# Mutating an antibody Fv against a BLUF domain-containing protein

The target was a BLUF domain-containing protein from Bacteroidota.

Target sequence: MYELIYRSVAKDDLNADDIEKILETARNFNFQNEITGCLLFHNNEFIQILEGEKHKLLELYDSIKKDKRHRNVMLLAEAEKQDRVFPNWS

Starting Fv, numbered sequentially along each chain (heavy H:, light L:; target residues unprefixed): VH: EVQLVESGGGLVQPGGSLRLSCAASGFTDNFLEIHWVRQAPGKGLEWVASIAPRVDLISYADSVKGRFTISADTSKNTAYLQMNSLRAEDTAVYYCARGSFFSGYYYYDTTALEYWGQGTLVTVSS VL: DIQMTQSPSSLSASVGDRVTITCRASQSISNYLAWYQQKPGKAPKLLIYSAKFLQSGVPSRFSGSRSGTDFTLTISSLQPEDFATYYCQQNYSSISLTFGQGTKVEIK

Folding the sequences together gives this model.
Amino acid sequence: MYELIYRSVAKDDLNADDIEKILETARNFNFQNEITGCLLFHNNEFIQILEGEKHKLLELYDSIKKDKRHRNVMLLAEAEKQDRVFPNWS
Amino acid sequence: EVQLVESGGGLVQPGGSLRLSCAASGFTDNFLEIHWVRQAPGKGLEWVASIAPRVDLISYADSVKGRFTISADTSKNTAYLQMNSLRAEDTAVYYCARGSFFSGYYYYDTTALEYWGQGTLVTVSS
Amino acid sequence: DIQMTQSPSSLSASVGDRVTITCRASQSISNYLAWYQQKPGKAPKLLIYSAKFLQSGVPSRFSGSRSGTDFTLTISSLQPEDFATYYCQQNYSSISLTFGQGTKVEIK
Repeated sequence: MYELIYRSVAKDDLNADDIEKILETARNFNFQNEITGCLLFHNNEFIQILEGEKHKLLELYDSIKKDKRHRNVMLLAEAEKQDRVFPNWS
Repeated sequence: EVQLVESGGGLVQPGGSLRLSCAASGFTDNFLEIHWVRQAPGKGLEWVASIAPRVDLISYADSVKGRFTISADTSKNTAYLQMNSLRAEDTAVYYCARGSFFSGYYYYDTTALEYWGQGTLVTVSS
Repeated sequence: DIQMTQSPSSLSASVGDRVTITCRASQSISNYLAWYQQKPGKAPKLLIYSAKFLQSGVPSRFSGSRSGTDFTLTISSLQPEDFATYYCQQNYSSISLTFGQGTKVEIK
């Protein structure tokens, strides 16, 4: 199990409905690739925690860096871990 | 099994200081997200401060900025609220609270506050 | 910051009445709104999350809805144990939560 945490600055004109659309697209991809996590939004910044298989997470992160809905993507942490924080599917 | 316990409330004079603790137990990891919410006698709920130390997020209500400092010790699953320059209007029951993390493949944090402590009374007598 | 304006500040109702409480957000918050019930001397209790989903153990007479930035808590048939104060709370900002002013539901 691998974890990746990043921070970015949201595009200036994003609203709550735009963020919901981002989540819906991400949910489909992450379901197919067994990626779980959390997206935090505060003070026009995204912070995202991702959990899953290492190669899948790194591939996703490369796509995240290219997404124009944010900028200044900065990796905060990455590590191997035993268990998911955002737990089993219910 | 998940439990939040506040401590450190008491009587203090205006201009004084007090430190509150929120001990969290029953969590299986070191991800700690704690919100302090206060309620003055006969009044509504007022959010005070939040911390999510693993992601370096700290936020304060305007009413307490510069006077209150939130911190955490993730090794103890404990959050702290240092309250300085206390005023009569800071008199309240102080709750710590936490949302649950909903499972899913990728879930936007909809932390509605499922877990609440019992509250600790802070009285600032003038 | 996101302001939550809750109304009414209080209401009187009889057992069996349909009760409606509203909360308005100062900007779009999507469905990131929760409702809480609080009885005197107790911590708040979560009733509804994500605007419309009932928390486990909450009776089905409670429901939530959204229309744009307006949110509604409805109690379809008021029971004696429902006399309490109710708060809305936004969590669109993940760690900057704001509450409505509260609505006290009193027995008529």

Every structure and binding outcome here came from prediction rather than measurement.

## H:Ser59→Gly and H:Ser103→Leu

The first candidate changed serines in CDR-H2 and CDR-H3, whose contacts were unknown because the starting design had no reliable pose. It ranked worse, so the start remained the baseline, the design to beat. Its own pose was also uncertain and offered no explanation.

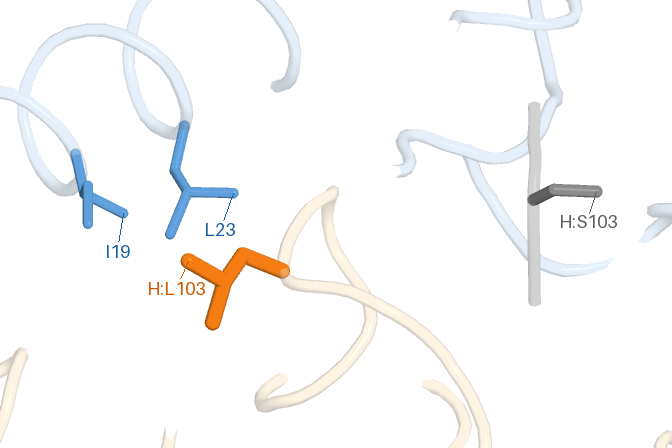
H:Ser103→Leu near Ile19 and Leu23, with the old binder overlaid on the new pose (old side chain gray, new orange, target residues blue). In every panel, a dashed line is a polar contact in that particular model; the text follows the consensus of the predictions, so the two can differ.

## H:Gly104→Lys

A flexible CDR-H3 glycine with no known partners became a long, positively charged lysine. This ranked worse and was dropped. The antibody still had no dependable placement from which to read a cause.

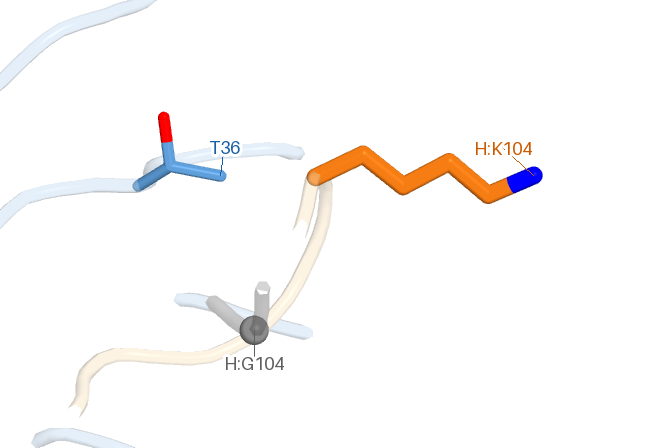
H:Gly104→Lys near Thr36, with the old binder overlaid on the new pose.

## H:Tyr105→Asn and L:Tyr92→Leu

Two tyrosines, in CDR-H3 and CDR-L3, gave way to smaller residues; neither had established contacts. The candidate ranked better and became the baseline.

A credible pose emerged, with L:Leu92 against Ala16 and H:Asn105 grazing Arg27, Pro87 and Trp89. Leucine suits alanine's small nonpolar surface, and removing bulky rings may have let the loops settle, but neither mutation was tested alone.

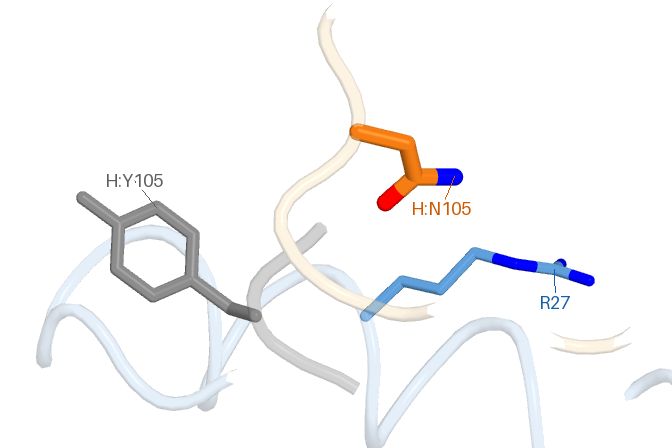
H:Tyr105→Asn near Arg27, with the old binder overlaid on the new pose.

## L:Ser94→Asp

In CDR-L3, L:Ser94 rested against Leu40 and hydrogen-bonded to the backbone of Phe41, partly through its own backbone. Aspartate ranked worse and was discarded. The pose became uncertain, perhaps because a carboxylate is costly to bury beside leucine and cannot donate a hydrogen bond as serine's hydroxyl can.

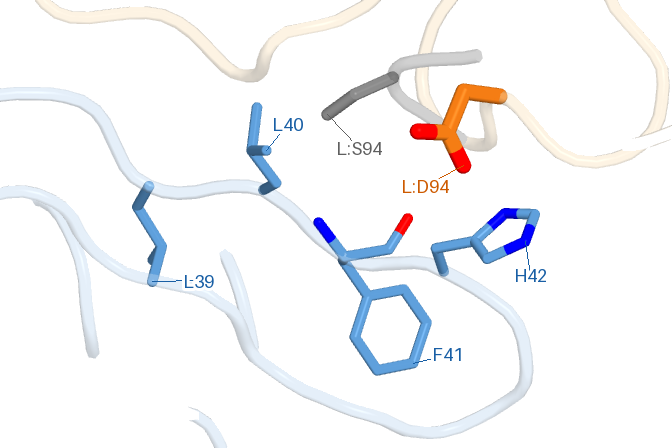
L:Ser94→Asp beside Leu39, Leu40, Phe41 and His42.

## H:Ser59→Trp

H:Ser59 only brushed His42. Putting tryptophan there produced a candidate that ranked worse, and the baseline stood. No trustworthy pose remained; the large indole may have crowded this edge of the interface.

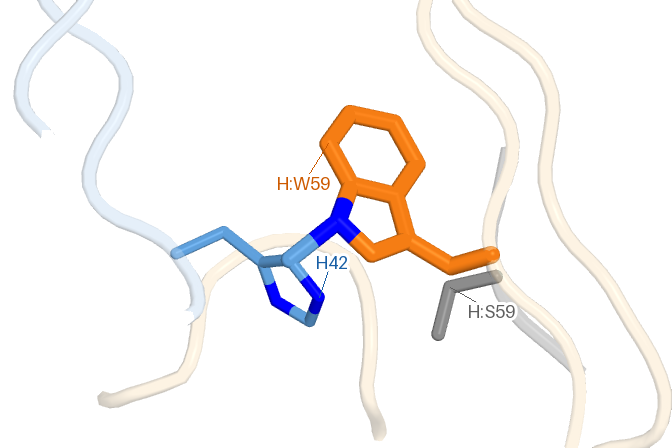
H:Ser59→Trp beside His42.

## H:Phe101→Met and L:Ser94→Asp

This candidate replaced the CDR-H3 ring lying against Phe86 and again put aspartate in place of the serine bonded to Phe41. The pair ranked worse and was set aside, its placement unresolved. Aspartate had already hurt alone, so methionine's share was unclear.

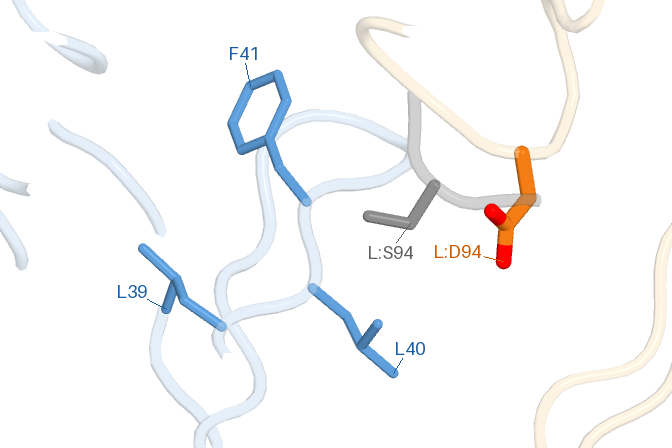
L:Ser94→Asp near Leu39, Leu40 and Phe41, with the candidate overlaid on the earlier pose.

## L:Ile95→Thr

L:Ile95, in CDR-L3, leaned on His42. Threonine, similarly branched but smaller and more polar, ranked worse and was not kept. The pose lost definition, suggesting that nonpolar bulk against the histidine ring mattered.

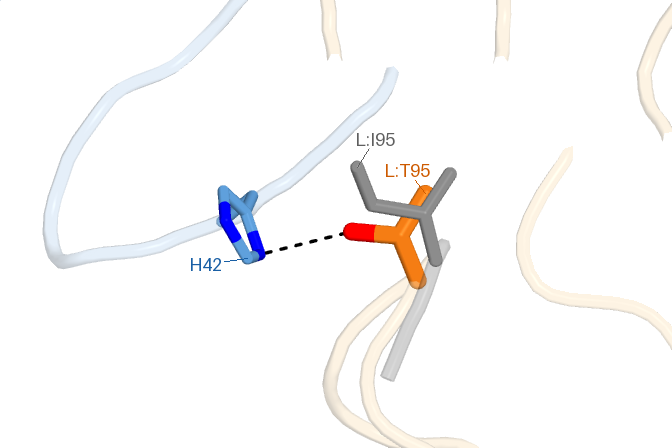
L:Ile95→Thr beside His42.

## H:Asp109→Thr and L:Leu92→His

H:Asp109 in CDR-H3 skimmed Leu23, Arg27 and Leu39, while L:Leu92 sat against Ala16. Changing both ranked worse, leaving the baseline intact. The candidate could not be placed reliably. Polar histidine may have suited Ala16 poorly, though threonine could also have been responsible.

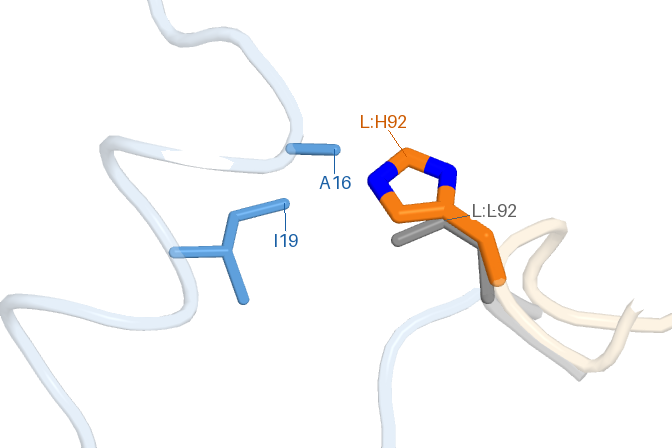
L:Leu92→His near Ala16 and Ile19, with the candidate overlaid on the earlier pose.

## H:Leu57→Phe

H:Leu57 in CDR-H2 met Ile47 on a target strand. With phenylalanine there, the candidate ranked far worse and was rejected. No convincing pose survived. Both side chains are hydrophobic, so shape was the likely problem: a broad, rigid ring may not fit where a branched leucine does.

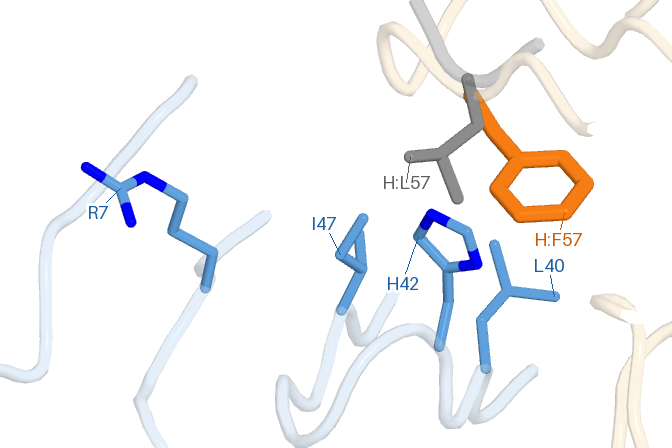
H:Leu57→Phe among Arg7, Leu40, His42 and Ile47.

## H:Asp109→Tyr and L:Ser30→Val

The aspartate skimming Leu23, Arg27 and Leu39 changed alongside a CDR-L1 serine that touched Ala16 and hydrogen-bonded to Asp17. The candidate ranked about the same and was not adopted.

H:Tyr109 lay against Leu40 and formed a backbone hydrogen bond with Leu39, while L:Val30 kept Ala16 but lost the Asp17 bond. Nearby, H:Tyr106 traded Phe31 and Thr36 for Ala26, Arg27 and Gly37, and H:Tyr107 left Leu23. Gains and losses may have cancelled.

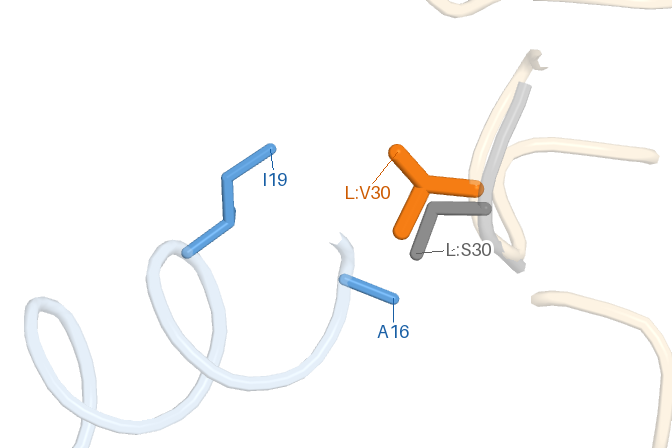
L:Ser30→Val near Ala16 and Ile19, with the old binder overlaid on the new pose.

## H:Leu32→Tyr and H:Tyr107→Ser

H:Leu32 in CDR-H1 contacted Cys38 and Phe86. H:Tyr107 in CDR-H3 lay across Leu23, Arg27 and Leu39, hydrogen-bonding to Gln48 and the Leu39 backbone. Their replacements ranked roughly level with the baseline, which stayed.

Neither new residue held a consistent contact, and H:Tyr106 lost Phe31 and Thr36. The contacts did not explain why so much could go at so little cost.

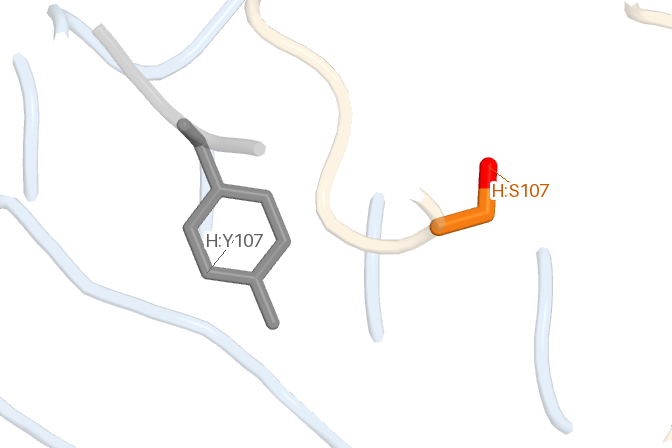
H:Tyr107→Ser, with the old binder overlaid on the new pose and no target residue close enough to draw.

## L:Tyr32→Phe

L:Tyr32 in CDR-L1 hydrogen-bonded to Glu20 and pressed against Leu23. Removing its hydroxyl ranked better, giving a new baseline.

Phenylalanine gave up the bond but nestled against Ile19, Glu20 and Leu23. This largely nonpolar helix face probably favored a plain ring, especially as an exposed hydrogen bond competes with water and often adds little.

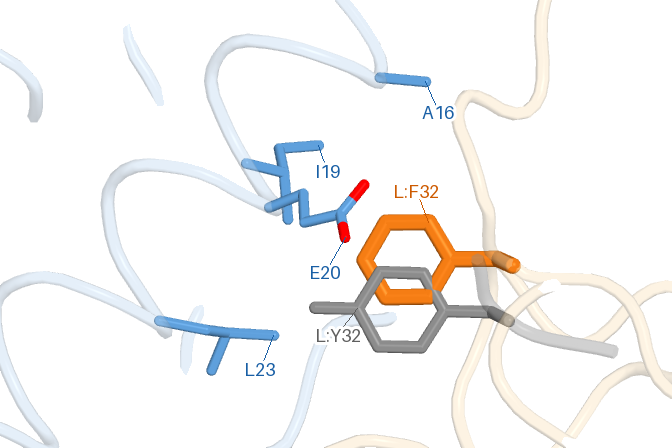
L:Tyr32→Phe beside Ala16, Ile19, Glu20 and Leu23.

## H:Ala52→Val and L:Ile95→Leu

H:Ala52 in CDR-H2 just reached Leu40, and L:Ile95 rested on His42. These conservative mutations ranked better together, and both were carried forward.

The partners stayed the same: valine grazed Leu40 and leucine lay against His42. A snugger nonpolar fit was plausible, but the contacts neither showed it nor singled out either mutation.

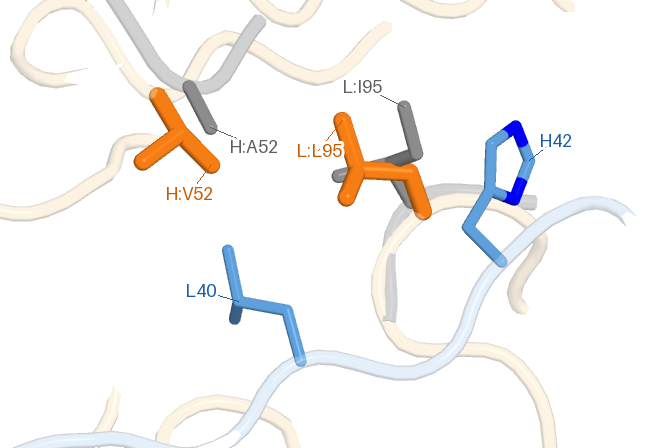
L:Ile95→Leu and H:Ala52→Val beside Leu40 and His42.

## H:Phe101→Pro and L:Ser30→Gly

H:Phe101 now contacted Phe86 and Pro87, while L:Ser30 touched Ala16 and Asp17, hydrogen-bonding to the latter. The ranking hardly moved when both were replaced, so the baseline held.

Proline only brushed Pro87, and glycine skimmed Ala16, Asp17 and Glu20. Neighboring H:Phe102 picked up Pro87, which may have partly compensated.

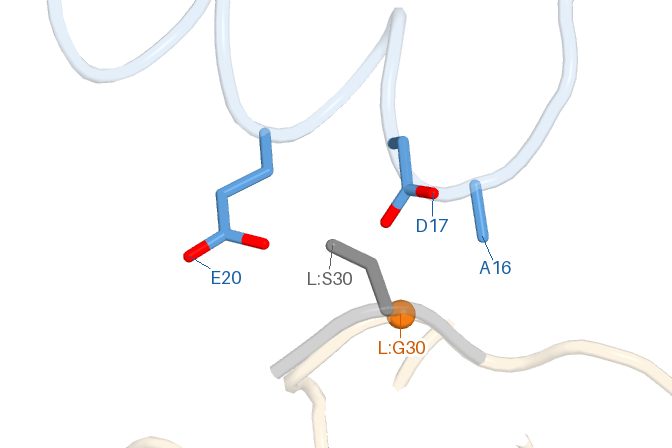
L:Ser30→Gly near Ala16, Asp17 and Glu20.

## L:Ser28→Leu

L:Ser28 in CDR-L1 made glancing contact with Ala16. Leucine ranked about equally and was left out. It too scarcely reached Ala16, suggesting a position too peripheral to use added hydrophobic surface.

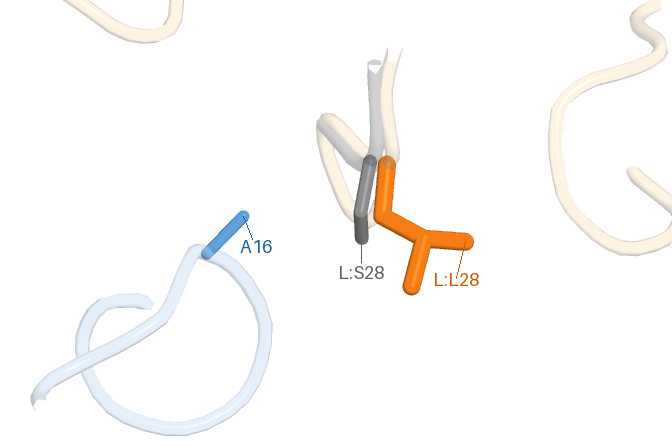
L:Ser28→Leu near Ala16.

## H:Gly104→Asp

H:Gly104 lightly touched Trp89. With aspartate in its place, the candidate ranked better and took over as the baseline.

The new residue merely grazed Phe31, while H:Phe101 lost Phe86 and H:Tyr106 lost Asn30, so contacts did not account for the gain. Loop shape or charge may have contributed. Lysine had ranked worse here, though on a different baseline.

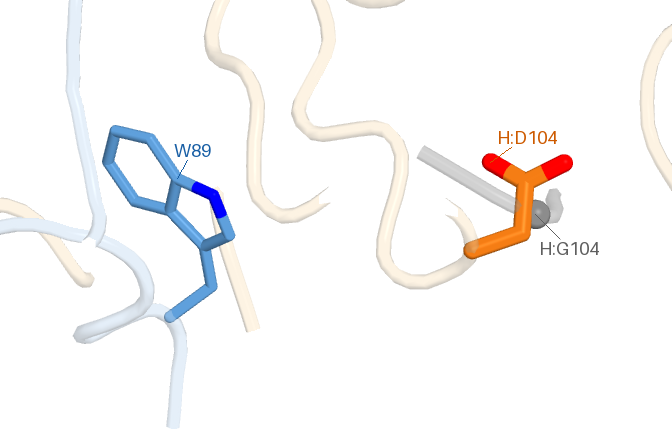
H:Gly104→Asp near Trp89.

## H:Ile58→Thr

H:Ile58 in CDR-H2 had no consistent target partner. The threonine candidate ranked worse and was dropped.

Threonine found no partner either, but H:Leu57 lost Ile47, and H:Tyr107 left Leu23 while gaining a hydrogen bond to Gln48. Isoleucine may have supported the loop that positioned H:Leu57.

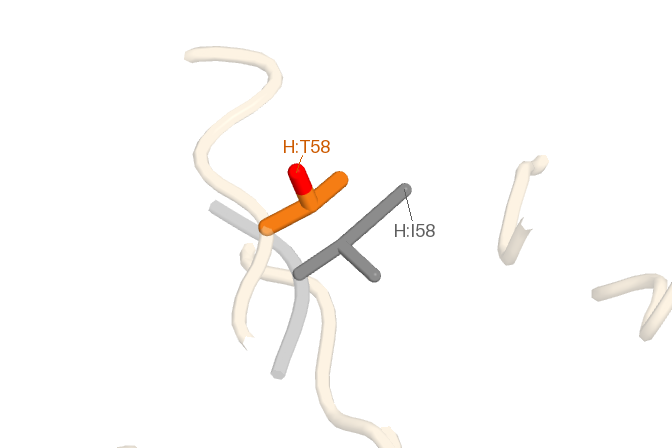
H:Ile58→Thr, with no target residue close enough to draw.

## The best design

The best design combined H:Ala52→Val, H:Gly104→Asp, H:Tyr105→Asn, L:Tyr32→Phe, L:Tyr92→Leu and L:Ile95→Leu. It ranked far better than the start, and its interface was predicted with moderate confidence.

Final sequence: VH: EVQLVESGGGLVQPGGSLRLSCAASGFTDNFLEIHWVRQAPGKGLEWVASIVPRVDLISYADSVKGRFTISADTSKNTAYLQMNSLRAEDTAVYYCARGSFFSDNYYYDTTALEYWGQGTLVTVSS VL: DIQMTQSPSSLSASVGDRVTITCRASQSISNFLAWYQQKPGKAPKLLIYSAKFLQSGVPSRFSGSRSGTDFTLTISSLQPEDFATYYCQQNLSSLSLTFGQGTKVEIK

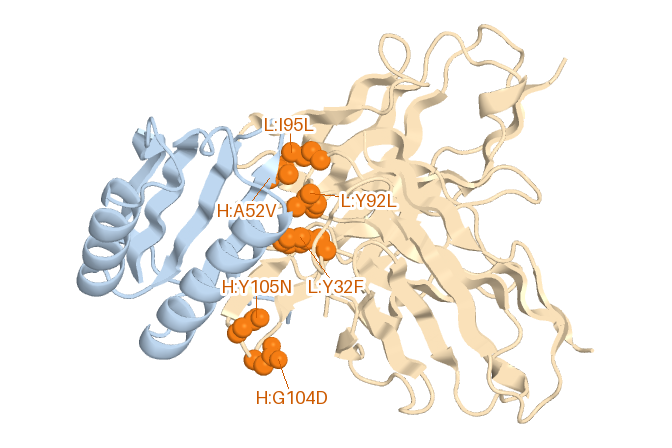
The final complex, with the target pale blue, the binder pale orange and side chains that differ from the start as orange spheres.

## What this target wants from a binder

The predictions favored nonpolar side chains against the target's helix, with L:Phe32 on Ile19 and Leu23 and L:Leu92 on Ala16 and Ile19. Around them, L:Ser30, L:Asn31 and L:Arg66 supplied polar partners for Asp17 and Glu20, although the serine appeared replaceable.

Along the strands, they favored a small hydrogen-bonding L:Ser94 at Phe41 and aliphatic residues nearby: L:Leu95 on His42, H:Val52 on Leu40, and H:Val55 and H:Leu57 on Ile47, with H:Ile58 retained as likely support. H:Arg54 added a salt bridge to Glu3.

In CDR-H3, H:Tyr106, H:Tyr107 and H:Tyr108 provided aromatic packing and hydrogen bonds to the backbone of Gly37 and Leu39, while H:Phe101 met Pro87 and Trp89. Contact did not always mean necessity, since H:Phe101 and H:Tyr107 were each replaced in pairs that ranked level. Aspartate was preferred to glycine at H:104, despite little direct contact.

The predictions argued against aspartate at L:94, threonine at L:95 or H:58, tryptophan at H:59 and, most strongly, phenylalanine at H:57.